# Lab notebook: a small helical binder for a bacterial DUF86 domain

A tyrosine stands out at this site: it opens a target helix just after a short loop, its aromatic ring within the binder's reach. The target is a DUF86 domain-containing protein from Bacteria, and the binder is a 68-residue minibinder. Every structure and every binding outcome below is computed from a modelled interface; none is measured.

Target sequence: MKVDRDRVLAYITEIRASIDTLRNYAKLDRQAFLSSPITIRDTRYCFIIACQAAIDLCYHLNARLTKKAPTDYSNCFELLGESAHFNKEILKKMALMARLRNLLVHHYIKVDNERVYEKLKEIDCFEDFIKELETIIEN

Starting binder sequence: SKETKRINRAQYAALKKILKRLRAASGKKVSKNSPEYKAFEKLYKAAQKAGDEQLVKGLEVVYEVYFN

Structure prediction before any mutation:
Amino acid sequence: MKVDRDRVLAYITEIRASIDTLRNYAKLDRQAFLSSPITIRDTRYCFIIACQAAIDLCYHLNARLTKKAPTDYSNCFELLGESAHFNKEILKKMALMARLRNLLVHHYIKVDNERVYEKLKEIDCFEDFIKELETIIEN
Amino acid sequence: SKETKRINRAQYAALKKILKRLRAASGKKVSKNSPEYKAFEKLYKAAQKAGDEQLVKGLEVVYEVYFN
């Protein structure tokens, strides 16, 4: 029944460290961001890591809380909304982030740096997801 | 491609069939000597060979919930 607390904490810690970095980059205006190759590369890396940790966390939660095997990353978050009482709007945003991770890892040429910059405006869903998770596993 | 779409559809249909049979176990672990485990193992190996990371991760949950 219970989640592996050490694994959950490790995933949460990784997500938070990555989004702290992304929040700092989100403060840059568009020109400053696009003019810094180091910032661009670190942003892409932090997105990949934050998304991957959130996906791995989602799969762990389904194994321990819902007992249902996801068919894909989007279904993973959908199952949490159906069976584990997560807010479905937060989960929809997380599913979109999982698609971004797939693009950045497997189709990186299709994701230009302007799209990466615009995604910095959408990172609040990570902390929203973590806070809902913390509430759910406290009970 | 048409063949690629047919292969992906078949693999996900096989996953759904395995899940249907396993849900009848009523929360108990299923034997690794069962027809269900043999079907799972075949699908897991096929998913790994195809590089289908999403199917592999889903099957790892199947293993944890029903066989581990």

That tyrosine is the target's Y73. Around it lie the target's D56, Y59, A63 and R64 on helices, and the loop from K67 to D72. In the starting model, the binder's helix 3 does most of the work. Q54 meets D72 and Y73, K57 pairs with D56, V61 covers Y59, A63, A69 and P70, E64 pairs with R64, and V65 rests on A63 and K67. Helix 1 adds Y12 and L15 against T71. Each step names its edits first, so there is time to guess.

## Step 1: L to K at position 15, E to Q at position 64

For the variant with L to K at position 15 and E to Q at position 64, binding to the target probably deteriorates, and by a lot. In the parent, the binder's L15 on helix 1 leans on the target's T71, while E64 on helix 3 touches A63 and forms a salt bridge with R64. The edited binder has no reliably modelled placement, so its new contacts can't be read. One likely factor is that neutral Q cannot keep the charge pairing with R64. The parent stays.

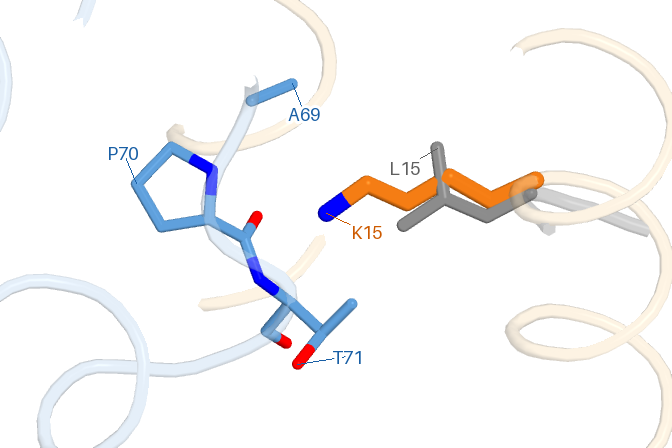
L to K at position 15, laid onto the earlier design's pose, with the old side chain gray, the new one orange and the target's A69, P70 and T71 blue. Throughout, dashed lines are the polar contacts of just the one model drawn; the text goes by what most predictions agree on, which may be fewer bonds.

## Step 2: Q to L at position 54, K to I at position 57

Against the target, Q to L at position 54 with K to I at position 57 makes for a much worse binder, by prediction. Both positions are on helix 3. The parent's Q54 lies against the target's D72 and Y73 and hydrogen-bonds to the backbone of Y73; K57 forms a salt bridge with D56 and covers Y59 and Y73. No dependable pose comes back for the variant. Isoleucine has no charge to offer D56, which may contribute. Neither edit is kept.

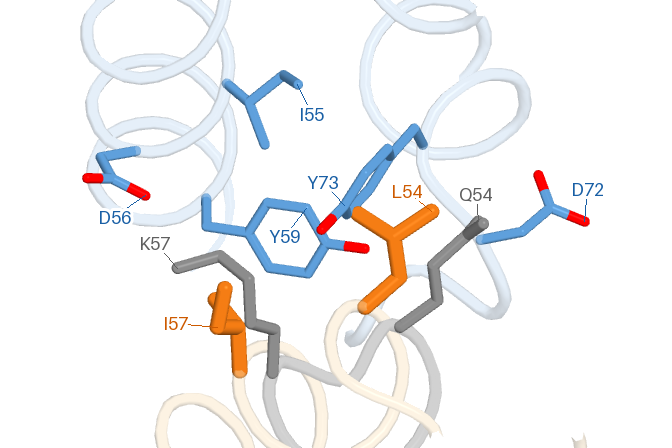
Q to L at position 54 and K to I at position 57, laid onto the earlier design's pose, near the target's I55, D56, Y59, D72 and Y73.

## Step 3: L to N at position 15, V to A at position 65

The change of L to N at position 15 and V to A at position 65 is predicted to hurt binding badly. In the parent, L15 touches the target's T71 from helix 1, and V65, near the end of helix 3, sits on A63 and K67. The model does not settle on a trustworthy position for the variant. Alanine is smaller than valine and probably covers less of A63 and K67, though the two edits can't be separated. The parent is unchanged.

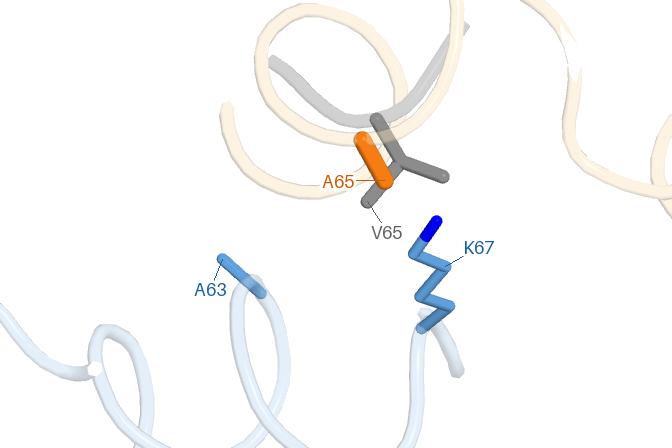
V to A at position 65, with the target's A63 and K67.

## Step 4: Q to D at position 54, V to Y at position 62

Note re Q to D at position 54 with V to Y at position 62: the pair is expected to weaken affinity for the target greatly. Q54 starts with its contacts to the target's D72 and Y73 and its hydrogen bond to the Y73 backbone. V62, also on helix 3, only grazes A69. The variant's placement is too uncertain to interpret. Aspartate would bring a negative charge near the target's own D72, a plausible source of repulsion. Both edits are dropped.

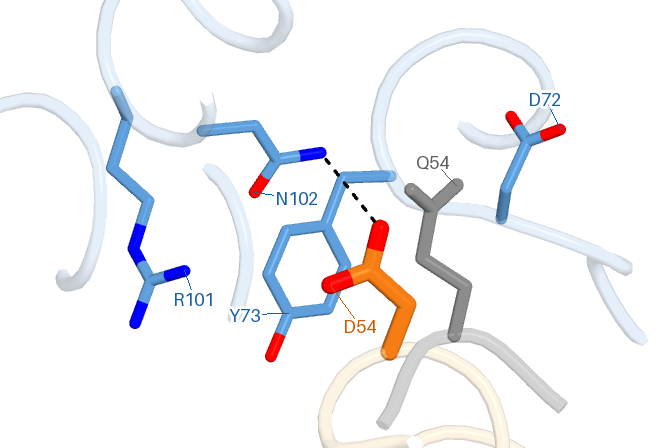
Q to D at position 54, with the target's D72, Y73, R101 and N102.

## Step 5: E to F at position 53, G to K at position 58

For binding to the target, E to F at position 53 with G to K at position 58 is predicted to be strongly detrimental. At the start of this step, the binder's E53 makes a salt bridge with the target's R101 and a hydrogen bond to H106. G58 comes close to Y59, A69 and P70 with little real contact. After the edits, no pose can be trusted. Phenylalanine cannot replace the charge facing R101, which may be part of the problem. The parent carries on.

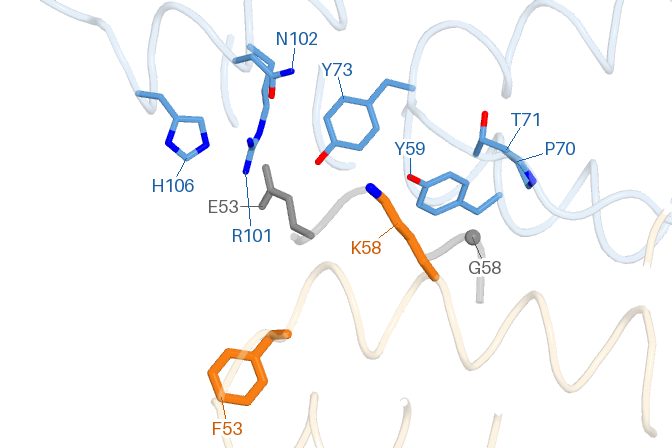
E to F at position 53 and G to K at position 58, with the target's Y59, P70, T71, Y73, R101, N102 and H106.

## Step 6: Q to Y at position 54, K to Y at position 57

For the variant with Y at both position 54 and position 57, binding to the target probably deteriorates sharply. The parent has Q54 on the target's D72 and Y73, bonded to the Y73 backbone, and K57 paired with D56 while resting on Y59 and Y73. The double-tyrosine version yields no firm placement. Two tyrosines add aromatic surface, but neither supplies the positive charge that K57 offers D56, a likely cost. The parent remains in place.

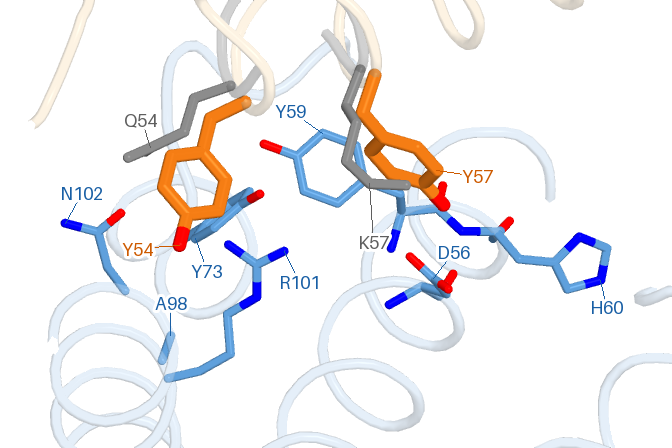
Q to Y at position 54 and K to Y at position 57, laid onto the earlier design's pose, with the target's D56, Y59, H60, Y73, A98, R101 and N102.

## Step 7: Q to F at position 54, E to P at position 64

Against the target, Q to F at position 54 with E to P at position 64 makes for a far worse binder in the model's estimate. Q54 is the residue touching the target's D72 and Y73, and E64 holds the salt bridge with R64 beside A63. The variant's pose is left unresolved. Proline tends to disrupt a helix, and position 64 is within helix 3, so this edit may disturb more than its own contacts. Neither change is carried forward.

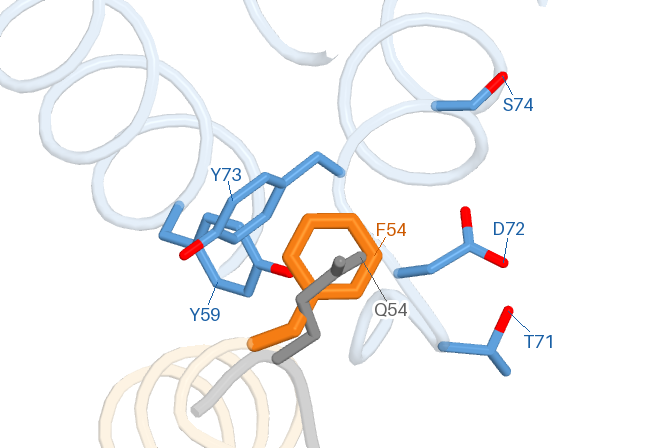
Q to F at position 54, laid onto the earlier design's pose, with the target's Y59, T71, D72, Y73 and S74.

## Step 8: A to V at position 50, V to A at position 61

The change of A to V at position 50 and V to A at position 61 is predicted to help binding greatly. Position 50, on helix 2, has no steady target contact before or after. On helix 3, the smaller A61 keeps the target's Y59 and A69 but gives up A63 and P70. Elsewhere, the binder's K16 now rests on T71, Q54 adds a hydrogen bond to N102, and V65 reaches K68. These gains may outweigh the lost valine contacts, but the pair doesn't show which edit is responsible. Both edits enter the new parent.

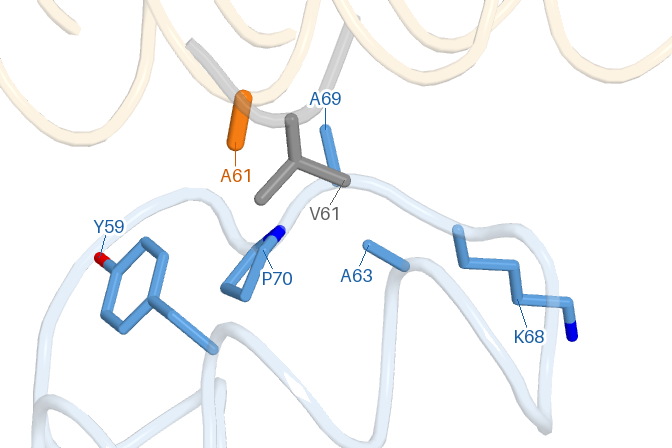
V to A at position 61, with the target's Y59, A63, K68, A69 and P70.

## Step 9: A to V at position 14, A to V at position 61

Note re A to V at position 14 with A to V at position 61: the pair is expected to weaken affinity for the target greatly. Position 14, on helix 1, has no steady target contact with either residue. V61 recovers the target's A63 and P70 alongside Y59 and A69, yet the whole pose shifts. L15 and K16 leave T71, and Q54 loses its bond to N102. Those losses probably matter more than the recovered surface. The parent keeps alanine at both positions.

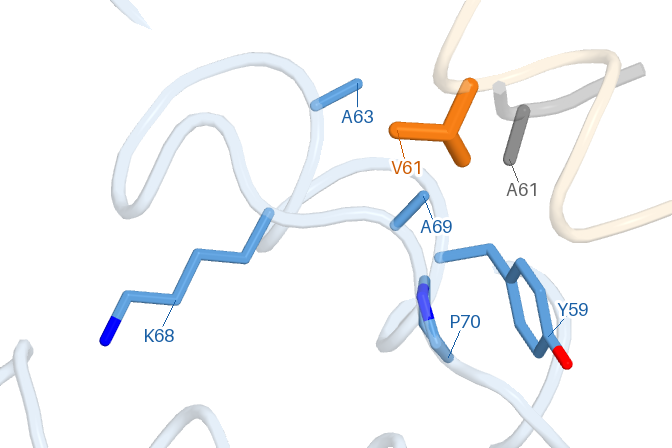
A to V at position 61, with the target's Y59, A63, K68, A69 and P70.

## Step 10: E to M at position 53, V to W at position 65

For binding to the target, E to M at position 53 with V to W at position 65 is predicted to be strongly detrimental. The parent's E53 pairs with the target's R101 and bonds to H106, and V65 covers A63, K67 and K68. The edited complex has no placement worth reading. Tryptophan is much larger than valine and may not fit the space there, although losing the charge of E53 could matter too. The parent is kept.

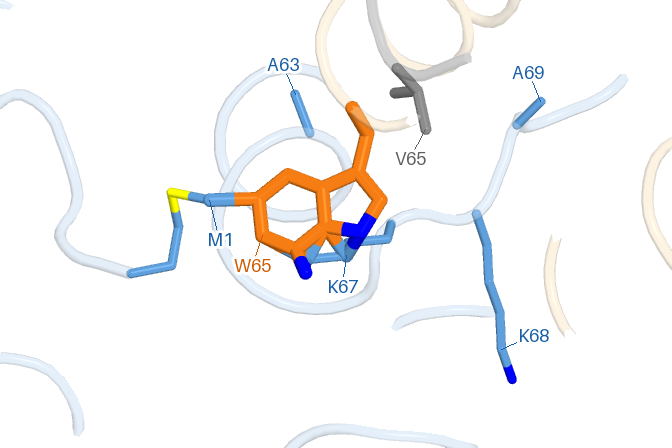
V to W at position 65, with the target's M1, A63, K67, K68 and A69.

## Step 11: R to S at position 23, V to A at position 65

For the variant with R to S at position 23 and V to A at position 65, binding to the target probably deteriorates by a wide margin. In this parent, the side chain of R23, on helix 1, hydrogen-bonds to the backbone of the target's A69, while V65 lies on A63, K67 and K68. The variant gives no dependable pose. Serine is far shorter than arginine and may not reach A69. Both original residues stay.

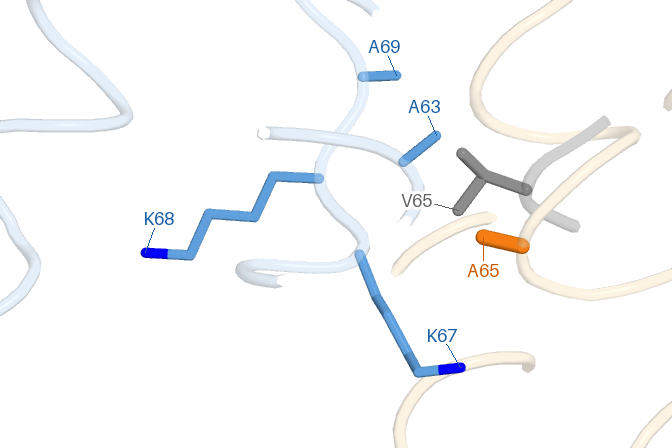
V to A at position 65, with the target's A63, K67, K68 and A69.

## Step 12: Q to H at position 54, Y to W at position 66

Against the target, Q to H at position 54 with Y to W at position 66 makes for a much worse binder, by prediction. Q54 now touches the target's D72 and Y73 and bonds to both the Y73 backbone and N102. Y66, near the end of helix 3, only skims K67, K68 and A69. The model finds no convincing arrangement afterward. Histidine is polar too, so polarity alone doesn't seem to be enough at position 54. The parent holds.

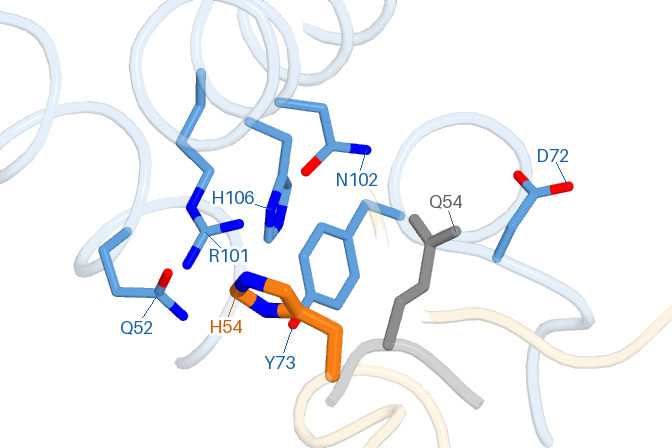
Q to H at position 54, laid onto the earlier design's pose, with the target's Q52, D72, Y73, R101, N102 and H106.

## Step 13: E to Y at position 53, V to I at position 65

The change of E to Y at position 53 and V to I at position 65 is predicted to hurt binding badly. Here the new contacts are visible. Y53 swaps the target's R101 and H106 for Q52 and D56, while I65 keeps A63, K67 and K68 and adds A69. Meanwhile Q54 loses N102, K57 comes off Y73, and A61 comes off Y59. The loss of the charged pairing with R101 may weigh more than the extra contact from isoleucine. The parent stands.

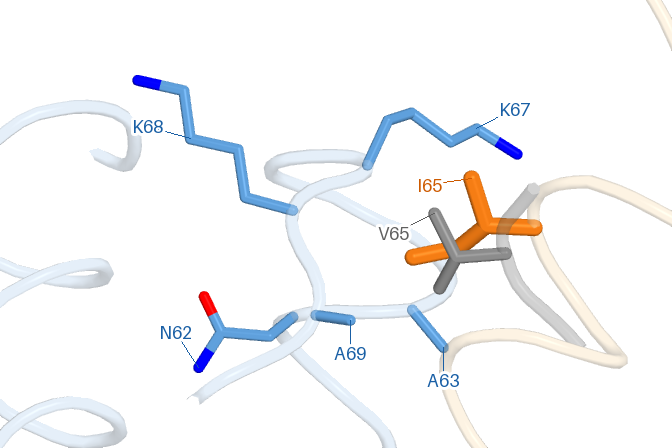
V to I at position 65, with the target's N62, A63, K67, K68 and A69.

## Step 14: R to E at position 23, K to E at position 57

Note re R to E at position 23 with K to E at position 57: the pair is expected to weaken affinity for the target greatly. R23 bonds to the backbone of the target's A69, and K57 pairs with D56 while lying on Y59 and Y73. No reliable pose follows the edits. A glutamate at position 57 would put negative charge near negative D56, so repulsion is a reasonable inference. Neither reversal of charge is kept.

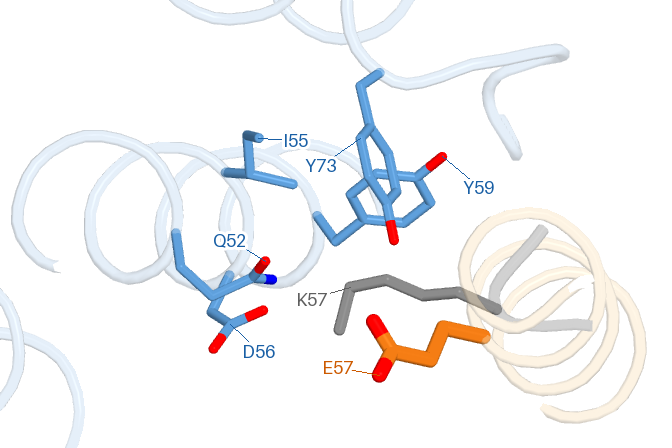
K to E at position 57, laid onto the earlier design's pose, with the target's Q52, I55, D56, Y59 and Y73.

## Step 15: N to L at position 8, A to V at position 61

For binding to the target, N to L at position 8 with A to V at position 61 is predicted to be beneficial, a plain gain rather than a large one. Position 8, on helix 1, has no steady target contact before or after. V61 again covers the target's Y59, A63, A69 and P70. Helix 1 gives up its packing on T71 and gains three side-chain bonds to the target's backbone: R9 to T71, Y12 to P70 and K16 to A69. Q54 loses N102. The new bonds may account for the gain, though the credit can't be divided. Both edits join the parent.

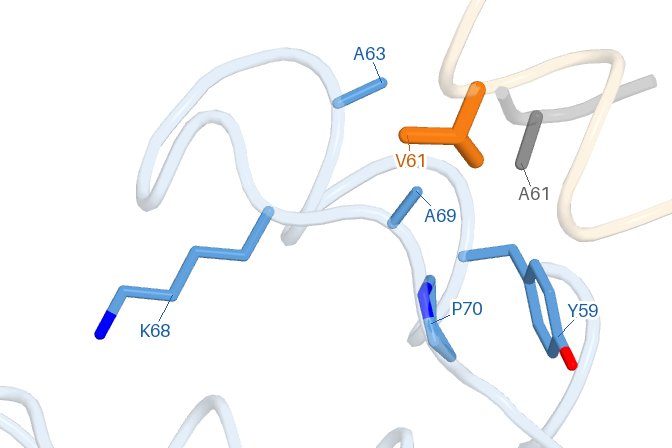
A to V at position 61, with the target's Y59, A63, K68, A69 and P70.

## Step 16: E to M at position 53, V to Q at position 65

For the variant with E to M at position 53 and V to Q at position 65, binding to the target probably deteriorates sharply. In the new parent, E53 is only near the target's Y73 and R101, and M53 is merely close to Y73. Q65 bonds to the backbone of K67 and still touches its side chain, but loses A63; the neighboring E64 loses A63 as well. Polar glutamine is probably a poorer partner for nonpolar A63 than valine is. The parent keeps E53 and V65.

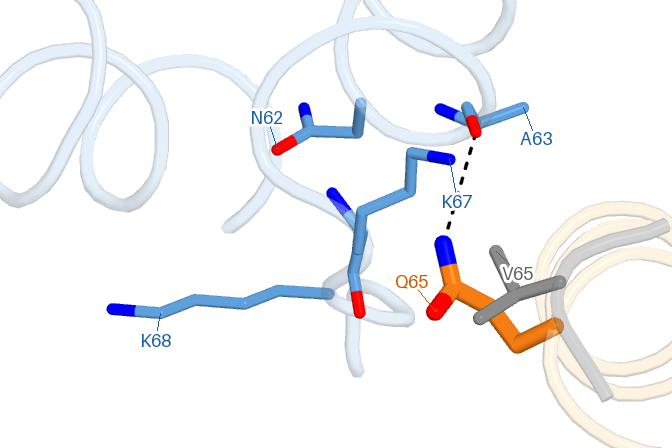
V to Q at position 65, with the target's N62, A63, K67 and K68.

## Step 17: K to F at position 57, G to L at position 58

Against the target, K to F at position 57 with G to L at position 58 makes for a far worse binder in the model's estimate. K57 holds the salt bridge with the target's D56 and covers Y59 and Y73; G58 lies close to Y59, A69 and P70. The variant has no settled pose. Phenylalanine could suit the tyrosines but cannot answer the charge of D56, which may be decisive. The parent is unaltered.

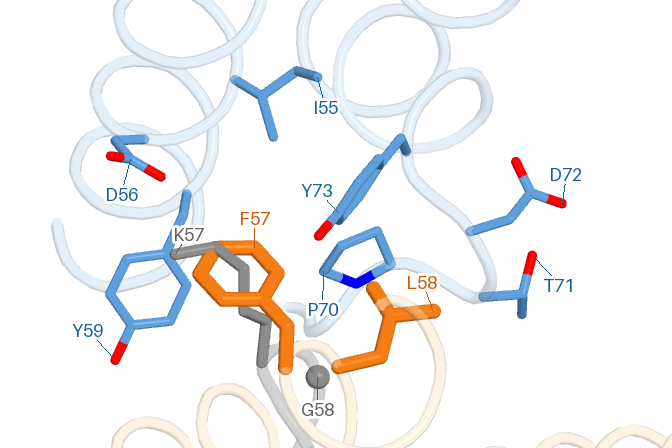
K to F at position 57 and G to L at position 58, with the target's I55, D56, Y59, P70, T71, D72 and Y73.

## Step 18: E to L at position 53, Q to F at position 54

The change of E to L at position 53 and Q to F at position 54 is predicted to hurt binding badly. L53 now only brushes the target's Q52. F54 gains broad contact with Q52, I55, Y59, Y73 and R101, but the pose shifts. L15 and K16 return to T71 and L19 reaches A69, while R9, Y12 and K16 lose their backbone bonds. F54 also lacks the polar group that let Q54 bond to the Y73 backbone. Added nonpolar contact probably doesn't repay those losses. The parent stays.

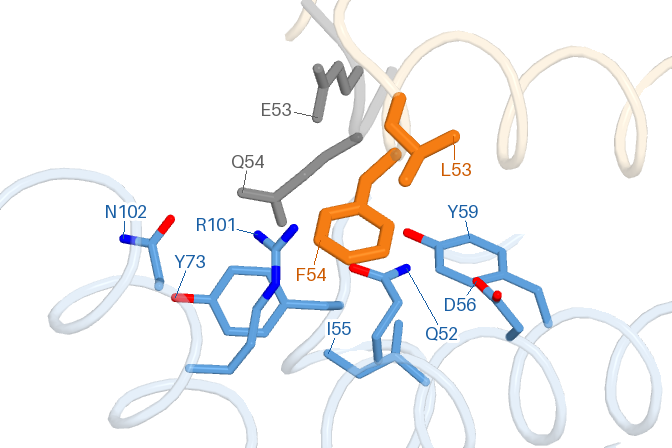
Q to F at position 54 and E to L at position 53, with the target's Q52, I55, D56, Y59, Y73, R101 and N102.

## Step 19: E to M at position 53, K to A at position 57

Note re E to M at position 53 with K to A at position 57: the pair is expected to weaken affinity for the target greatly. E53 has only slight contact with the target's Y73 and R101, whereas K57 pairs with D56 and rests on Y59 and Y73. The modelled placement of the variant is not dependable. Alanine removes both the charge and the length of lysine, a likely loss. The parent keeps both residues.

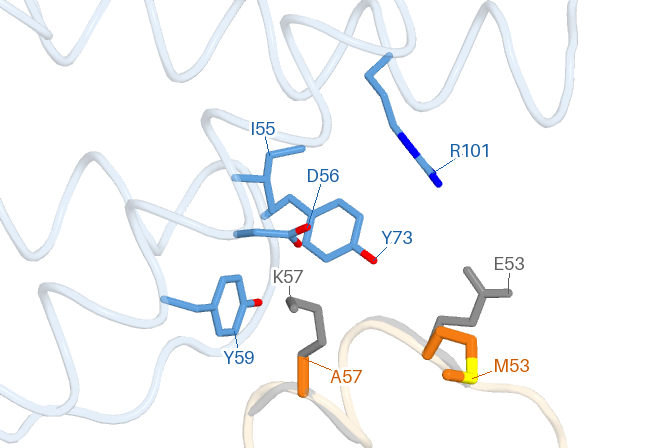
K to A at position 57 and E to M at position 53, laid onto the earlier design's pose, with the target's I55, D56, Y59, Y73 and R101.

## The overall best design

The strongest predicted binder is the variant from step 15, computed to be far better than the starting design.

Final binder sequence: SKETKRILRAQYAALKKILKRLRAASGKKVSKNSPEYKAFEKLYKAAQKVGDEQLVKGLEVVYEVYFN

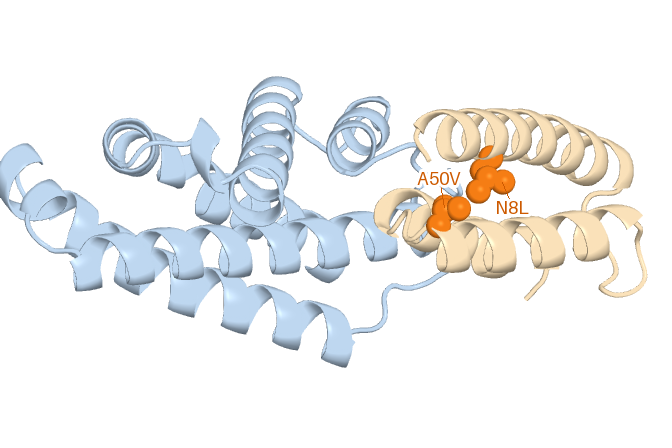
The whole final complex, with the target pale blue, the binder pale orange, and the side chains that differ from the start shown as orange spheres.

## What this target wants from a binder

Since position 61 returns to valine, the final design differs from the start only by L8 and V50, neither in steady contact with the target. Together they are predicted to help greatly. How they do so is not visible in their own contacts; they may act through the binder's fold or its placement.

The predictions favor keeping lysine at position 57, facing the target's D56 between Y59 and Y73. I, Y, E, F and A all fare far worse there, and none carries a positive charge. At position 54, they favor glutamine, which is polar, uncharged and bonded to the Y73 backbone; L, D, Y, F and H all do badly. Position 65 favors valine against A63 and K67, with A, W, I and Q all falling behind. Every one of these edits came with a partner, so the evidence is consistent but not isolated.

Position 61 suits a small nonpolar residue over Y59 and A69. Both valine and alanine appear in improved designs, so the surroundings matter. Glutamate at position 64 pairs with R64, and both uncharged replacements accompany large losses. On helix 1, R9, Y12 and K16 hold the loop's backbone in the best model, although none was itself varied.

What to avoid, on these predictions, is removing or reversing the charge facing D56, trading Q54 for aromatic bulk, and judging an edit by its added contact alone. Replacing E53 or G58 also looks risky, but their partners leave the cause open.